# Side-chain choices in a minibinder against the molybdopterin synthase sulfur carrier subunit

The surface covered by this binder lay across a sheet of the molybdopterin synthase sulfur carrier subunit, where a tryptophan and two leucines formed a hydrophobic patch bordered by charged residues. An alanine-rich stretch and the C-terminal tail completed the site.

Target sequence: MPKVTVRYWAAAKAAAGVAEEPYDADTLADALAAVRARHPGELTRVLQRCSFLVDGDPVGTRAHETVRLAEGGTVEVLPPFAGG

Starting binder, 94 residues: GLNDVYKIDPDNMTERSFRIIEAIVKDMERRADRYGLSDDARREIAFAKGDAKDLYKVWKAGPKSRRARYLAIYFVFSYKELIAVVEAEVRARQ

Predicted complex (target, then binder):
């Protein structure tokens, strides 16, 4: 399984309690499931409204299980705009 | 002032863009103290401050990277929304 860094921003960073953390996952869906398992409280709730970048590329509307992760890759977790 | 956010082109960030962001965050912090803004507004300003520092590090590491460009777009929009919240709270307290 690729080793990836999940980086949290804004409300997601506050909910996670750290700016980033490592995960081993083959797909974005697997990585986000692992994030939810490690952080079952507020971060799980925040994730429902987040956008994601994988290796700098927006995921958009792609099904997360189809988004493959690369060894040494990144996932940026971007909650919605302030006030929202 | 806070309208300086509109001088930032998130597709073409520069060192000046980050100095503008820093100045905007400081202005919002001053308004939060002067007008006693809500805990929610203060928390969002604190997020904005930390995110600006992290965004700068990403941008410095690869100013032309797709990652830096997309993050800049996201955060400039986020700052415009936060500014609107801060300005509304200031108006309510004047």
């Amino acid at each position: 399984m690729p080793k990836v860094t999940v980086r949290y921003w804004a409300a997601a960073k506050a909910a996670a309690g750290v700016a980033e953390e490592p995960y081993d996952a083959d797909t974005l869906a697997d990585a986000l499931a692992a994030v939810r398992a490690r952080h079952p409280g507020e971060l799980t709730r925040v994730l429902q409204r987040c956008s994601f970048l994988v290796d700098g590329d927006p995921v958009g509307t792609r099904a997360h299980e189809t988004v493959r992760l690369a060894e040494g890759g990144t996932v940026e977790v971007l909650p919605p705009f302030a006030g929202g | 002032g806070l309208n300086d956010v509109y001088k930032i082109d998130p597709d073409n960030m520069t060192e000046r863009s980050f100095r503008i962001i820093e100045a905007i965050v400081k202005d919002m912090e001053r308004r939060a103290d002067r007008y006693g803004l809500s805990d929610d507004a203060r928390r969002e300003i604190a997020f904005a401050k930390g995110d600006a520092k992290d965004l700068y590090k990403v941008w410095k590491a690869g100013p032309k990277s797709r990652r830096a460009r997309y993050l800049a777009i996201y955060f400039v929009f986020s700052y415009k929304e936060l500014i609107a919240v801060v300005e509304a709270e200031v108006r309510a307290r004047q």

Binder helix 3 initially covered target W9 and the nearby A10, A11, K13 and A14. Helix 4 crossed target L53 and L78, paired with the acidic D57 and E76, and reached F81 in the tail. Each variant was built on the running best and compared with it. All structures and binding changes were computed, and none was confirmed by measurement.

## F to Y at position 47

When F to Y at position 47 was introduced into the starting binder, predicted binding improved. Both rings rested against target A10, A11 and A14 from helix 3, so the local contacts did not explain the benefit of the added hydroxyl. Binder S78 gained contact with target F81, perhaps reflecting a small shift in seating. This variant became the running best.

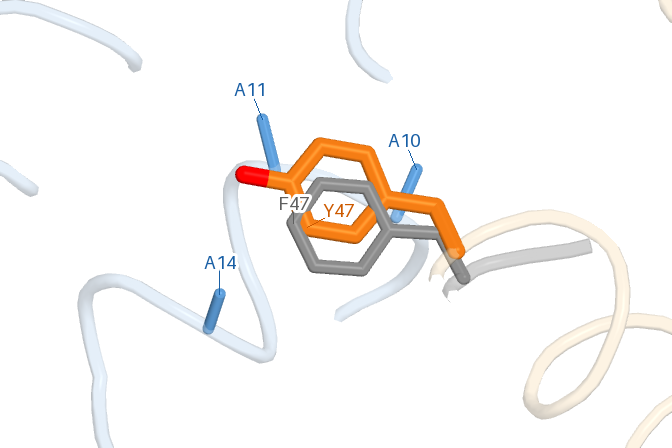
F to Y at position 47 beside target A10, A11 and A14, with the old side chain gray, the new one orange and target residues blue. Only one of the repeated predictions is pictured each time, with dashes for its possible hydrogen bonds; the discussion ignores those that don't recur across predictions.

## L to V at position 55

Changing L to V at position 55 would probably compromise binding. On helix 3, leucine had only grazed target W9. Valine engaged it more fully, but binder V58 lost its own contact with that ring. This trade, or valine's lower preference for helices, may have caused the decline. L55 stayed.

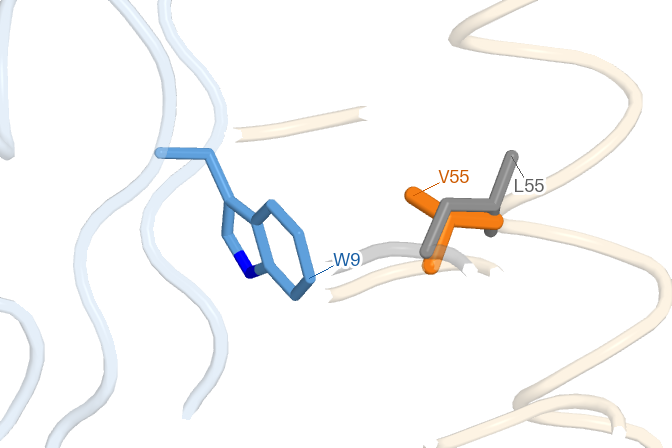
L to V at position 55 beside target W9.

## Y to V at position 70

With Y to V at position 70, the modelled grip neither tightened nor loosened. The helix 4 tyrosine had covered target L53 and P58, whereas valine reached only L53. Target F81 meanwhile exchanged binder partners Y74, F77 and S78 for E81, L82 and V85. A large ring at position 70 appeared dispensable, but the running best was unchanged.

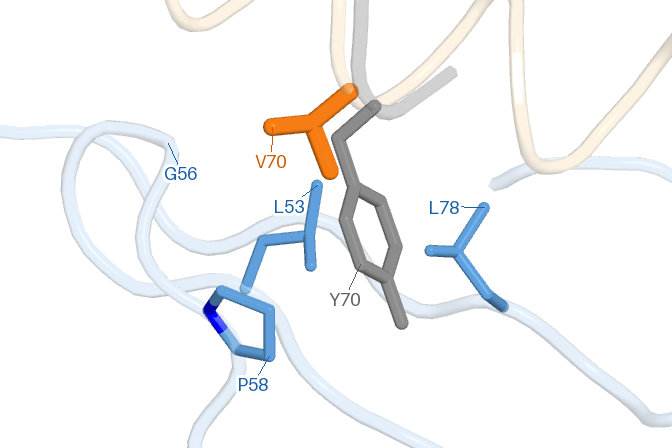
Y to V at position 70 among target L53, G56, P58 and L78.

## D to W at position 54

When D to W at position 54 was introduced, predicted binding declined sharply. The helix 3 aspartate had touched target W9 and formed a salt bridge, a pairing of opposite charges, with target K13. Tryptophan lay against target R7 and W9 but gave up the bridge. Bulk seemed a poor substitute for negative charge at this basic edge, and D54 was kept.

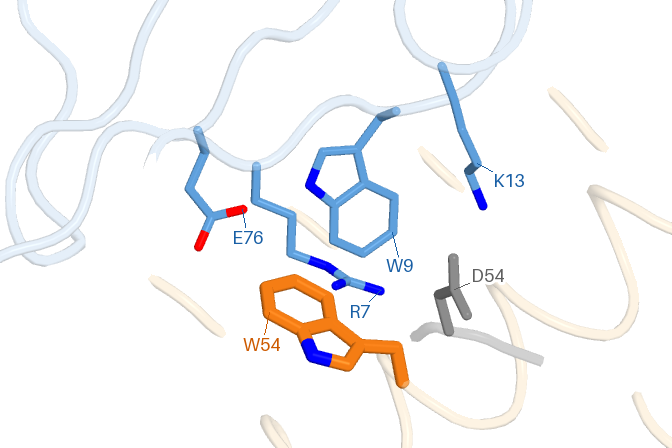
D to W at position 54 with target R7, W9, K13 and E76.

## D to Q at position 51 and R to Q at position 67

Combining D to Q at position 51 with R to Q at position 67 would probably weaken binding. On helix 3, D51 had contacted target W9 and A10, hydrogen-bonded to the A10 backbone and paired with K13. Glutamine merely brushed W9 and A10.

On helix 4, R67 had formed a salt bridge with target E76 while lying near the similarly charged target R7. Glutamine removed that likely repulsion but offered E76 only a hydrogen bond. Both mutations erased a salt bridge, so neither could be blamed alone. Neither was kept.

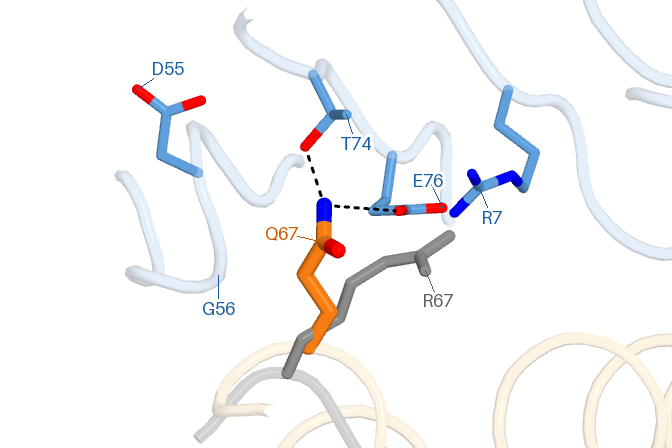
R to Q at position 67 with target R7, D55, G56 and E76.

## Y to L at position 47 and V to Q at position 85

The computed grip stayed about the same with Y to L at position 47 and V to Q at position 85. Leucine retained target A10 but lost A11 and A14, while glutamine on helix 4 largely withdrew from target G83. Binder Y70 gained target L78. An aliphatic residue thus seemed tolerable at position 47, although the mutations could have offset each other. Both were set aside.

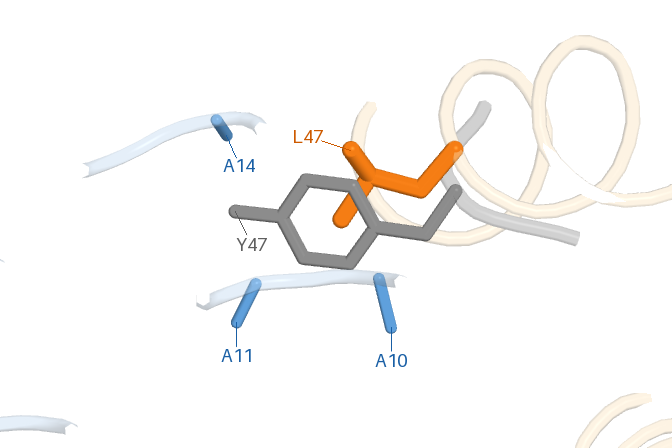
Y to L at position 47 beside target A10, A11 and A14.

## Y to N at position 70 and F to Q at position 75

When Y to N at position 70 and F to Q at position 75 entered helix 4 together, predicted binding improved greatly. Asparagine preserved the contacts with target L53 and P58 and added a hydrogen bond to the backbone of target G56. A short amide is well suited to meeting exposed backbone in a loop.

F75 had rested on target W9 and L78, whereas glutamine only skimmed W9. Other contacts shifted too: binder R67 gained target G56, and binder L71 exchanged target L78 for E76. The new hydrogen bond plausibly helped, but the comparison could not separate the two mutations. Both joined the running best.

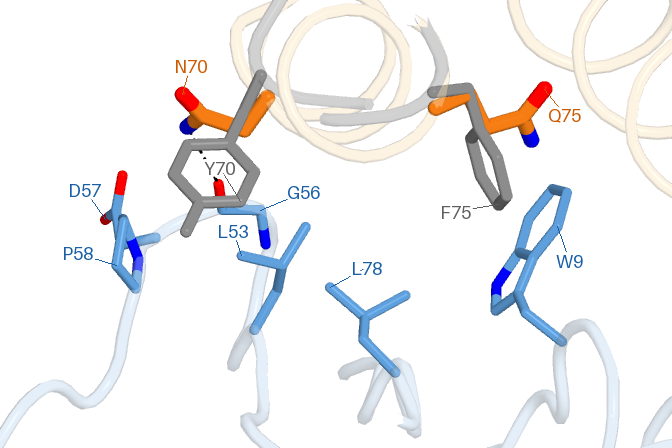
Y to N at position 70 and F to Q at position 75 with target W9, L53, G56, P58 and L78.

## D to E at position 51

Changing D to E at position 51 would probably compromise binding severely. Glutamate kept the contacts with target W9 and A10, including the backbone hydrogen bond, but lost the salt bridge to target K13. Since the charge was unchanged, the extra methylene may have strained a closely fitted site. Even a conservative mutation can be costly, and D51 stayed.

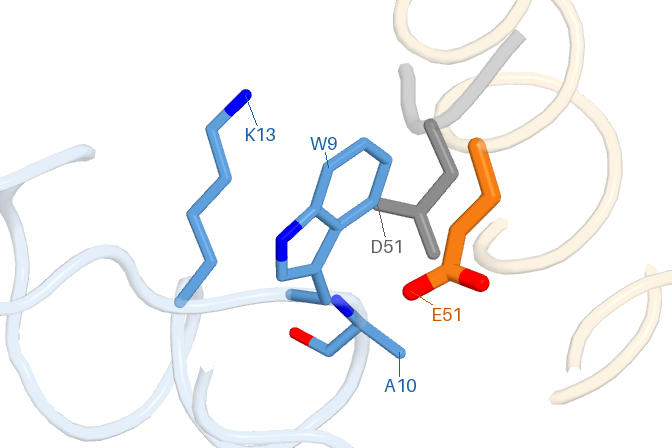
D to E at position 51 with target W9, A10 and K13.

## R to Y at position 66

The modelled grip loosened with R to Y at position 66. Arginine had reached from helix 4 to form a salt bridge with D57 in a target loop. Tyrosine made only glancing contact with target G56 and D57, suggesting that the positive charge was what mattered. R66 was retained.

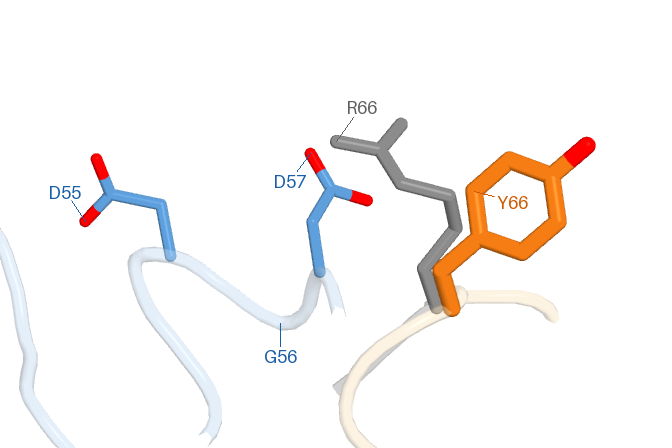
R to Y at position 66 beside target D55, G56 and D57.

## E to K at position 44

When E to K at position 44 was introduced, predicted binding declined. The helix 3 glutamate had touched target F81; lysine also reached target A82 and hydrogen-bonded to its backbone. Target F81 gained binder Y47, A48 and S78 but lost binder E81 and V85. Rearranging the tail may have cost more than the new bond returned. The variant was dropped.

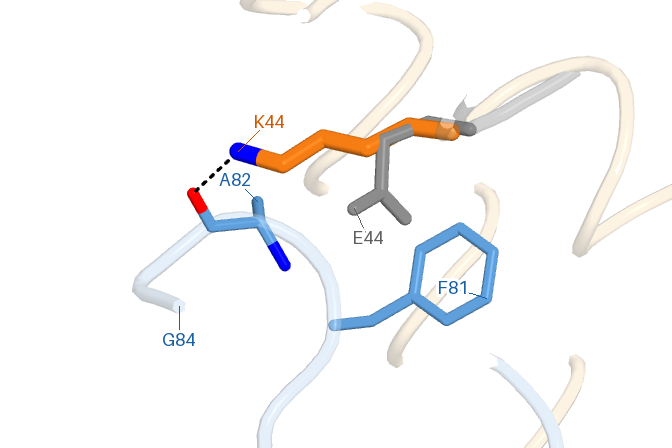
E to K at position 44 with target F81, A82 and G84.

## E to G at position 44

Changing E to G at position 44 would probably improve binding. Glycine scarcely met target F81, which now lay against binder A48 and D51. Binder R66 gained a hydrogen bond to the target D55 backbone, while the losses included the salt bridge from binder D51 to target K13. Glycine usually destabilizes helices, but here it may have left the tail room that glutamate and lysine did not. This variant became the running best.

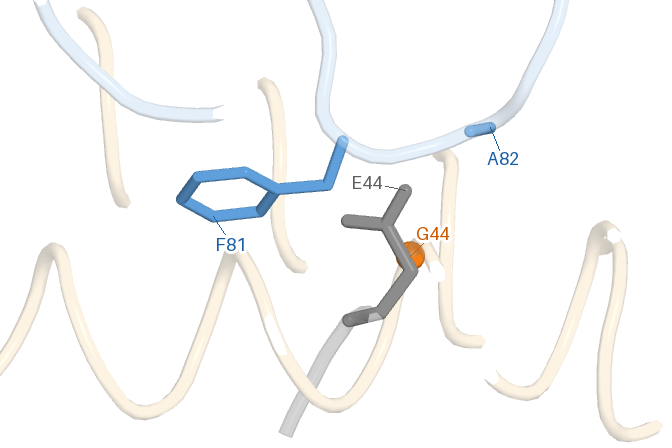
E to G at position 44 beside target F81 and A82.

## D to L at position 51 and Y to V at position 74

The computed grip loosened greatly with D to L at position 51 and Y to V at position 74. Leucine kept target W9 and F81 but lost A10 and its backbone hydrogen bond. On helix 4, Y74 had covered target S51, L78 and P79 and hydrogen-bonded to the backbones of the latter two; valine touched only L78. Both mutations removed bonds to the target backbone, so either could have contributed. Neither was carried forward.

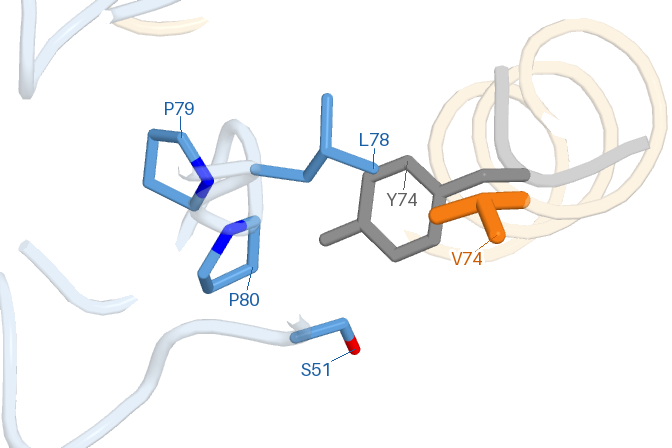
Y to V at position 74 with target S51, L78, P79 and P80.

## Y to L at position 79

When Y to L at position 79 was introduced, predicted binding fell steeply. Tyrosine had supported target F81 from helix 4, but leucine found no consistent partner on the target. Among other shifts, binder R66 lost its hydrogen bond to target D55, and binder L71 lost target L78. The ring's reach may have helped to seat the tail, and Y79 stayed.

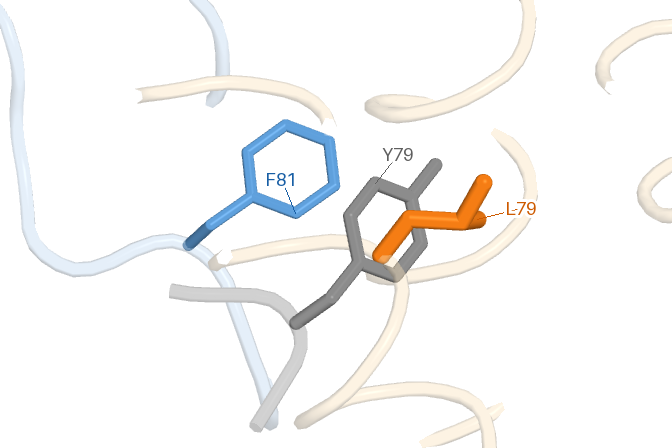
Y to L at position 79 beside target F81.

## Y to K at position 47

Changing Y to K at position 47 would probably weaken binding greatly. Lysine touched target A10 and A11 just as tyrosine had, and the loss of contact between binder Y74 and target P79 hardly explained so large an effect. Phenylalanine, tyrosine and leucine were all uncharged, so placing a charge against the alanines was a plausible cause. Y47 was kept.

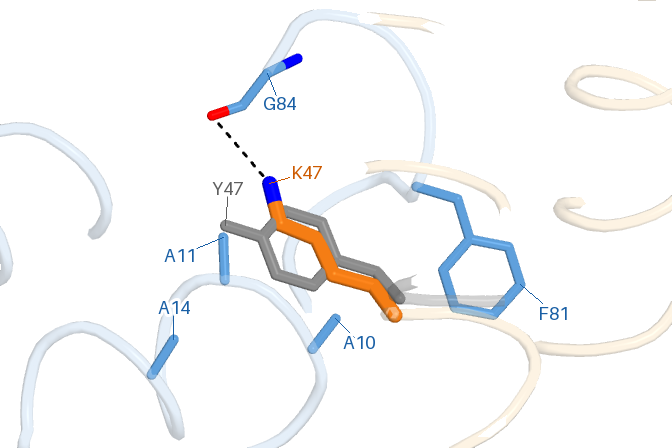
Y to K at position 47 with target A10, A11, A14 and F81.

## L to W at position 82

The modelled grip became much looser with L to W at position 82. The helix 4 leucine had contacted target F81, whereas tryptophan met target A82 instead. Binder Y74 lost target S51 and P79, and binder R66 lost its hydrogen bond to target D55. These distant changes suggested that the bulky ring disturbed the seating of the helix. L82 remained.

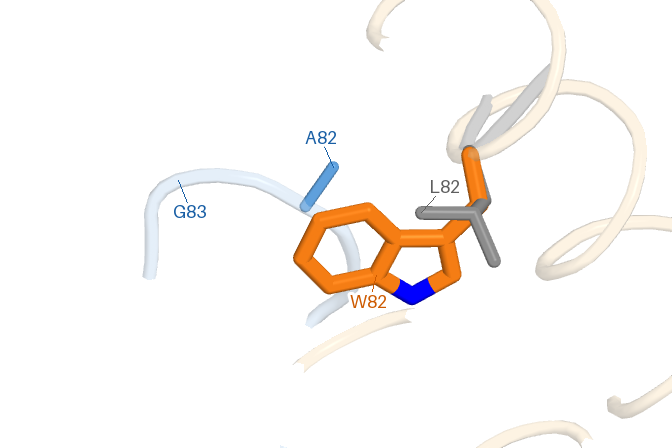
L to W at position 82 beside target A82 and G83, with the old binder laid onto the new pose.

## D to L at position 51

When D to L at position 51 was introduced alone, predicted binding declined. Leucine again retained target W9 and F81 while losing A10, whose backbone its side chain could not hydrogen-bond to. The decline was smaller than when Y to V at position 74 accompanied it, implying that losing Y74 had added to the damage. The running best was unchanged.

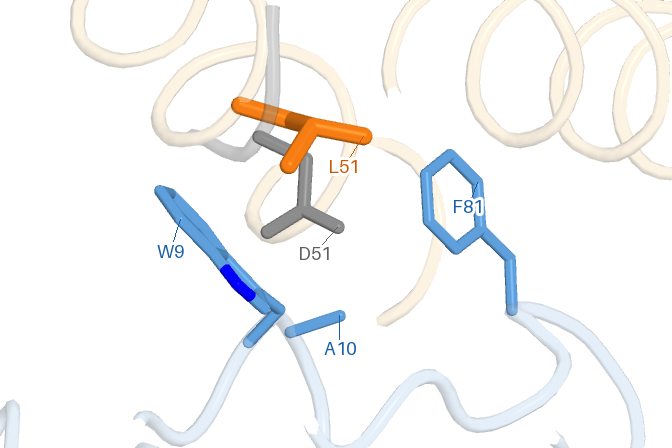
D to L at position 51 with target W9, A10 and F81.

## L to W at position 71

Changing L to W at position 71 would probably compromise binding severely. Leucine had sat among target W9, L53 and L78, where helix 4 crossed the hydrophobic patch. The variant could not be placed reliably on the target, so its contacts were unknown. Tryptophan may simply have been too large, and L71 was retained.

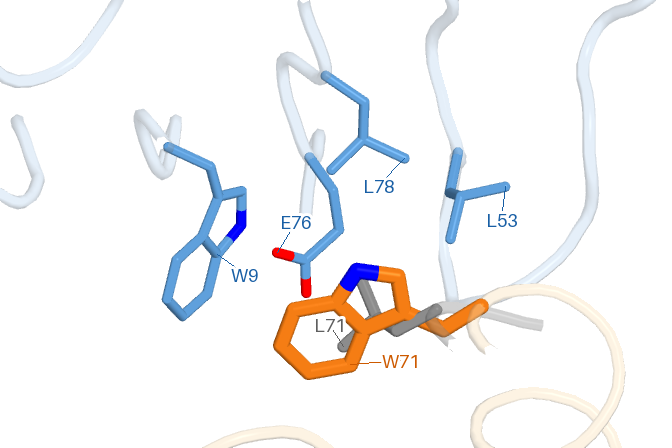
L to W at position 71 with target W9, L53, E76 and L78.

## The overall best design

The best design carried E to G at position 44, F to Y at position 47, Y to N at position 70 and F to Q at position 75. It was predicted to bind far better than the start, and its interface was modelled with confidence.

Final sequence: GLNDVYKIDPDNMTERSFRIIEAIVKDMERRADRYGLSDDARRGIAYAKGDAKDLYKVWKAGPKSRRARNLAIYQVFSYKELIAVVEAEVRARQ

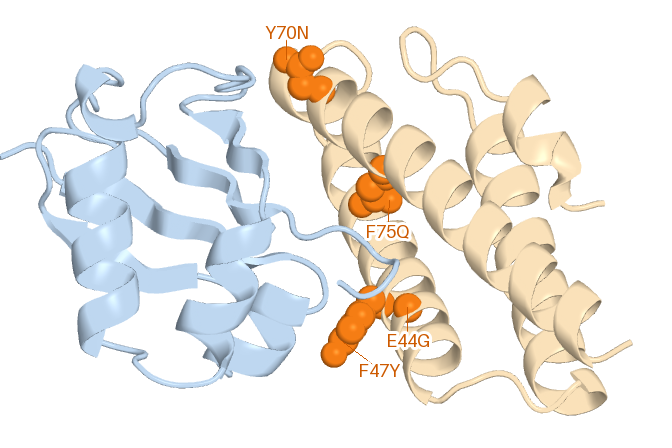
The final complex, with the target pale blue, the binder pale orange and side chains that differ from the start shown as orange spheres.

## What this target wants from a binder

At the centre, the predictions favored binder L71 against target W9, L53 and L78, surrounded by side chains that hydrogen-bonded to the target backbone: binder D51 to A10, N70 to G56, and Y74 to L78 and P79. N70 was favored together with Q75. At the edges, they favored an acid at binder position 54 facing target K13 and arginine at 66 facing target D57. Binder R67 paired with target E76, though its contribution was never isolated.

The favored arrangement also placed binder Y47 over the target's alanines and left space at position 44, with target F81 cradled by binder A48, D51, Q75, S78, Y79 and L82. The predictions argued against tryptophan at binder positions 54, 71 and 82, lysine at 44 and 47, valine at 55 and probably 74, leucine at 79, and a longer or nonpolar replacement for aspartate at 51.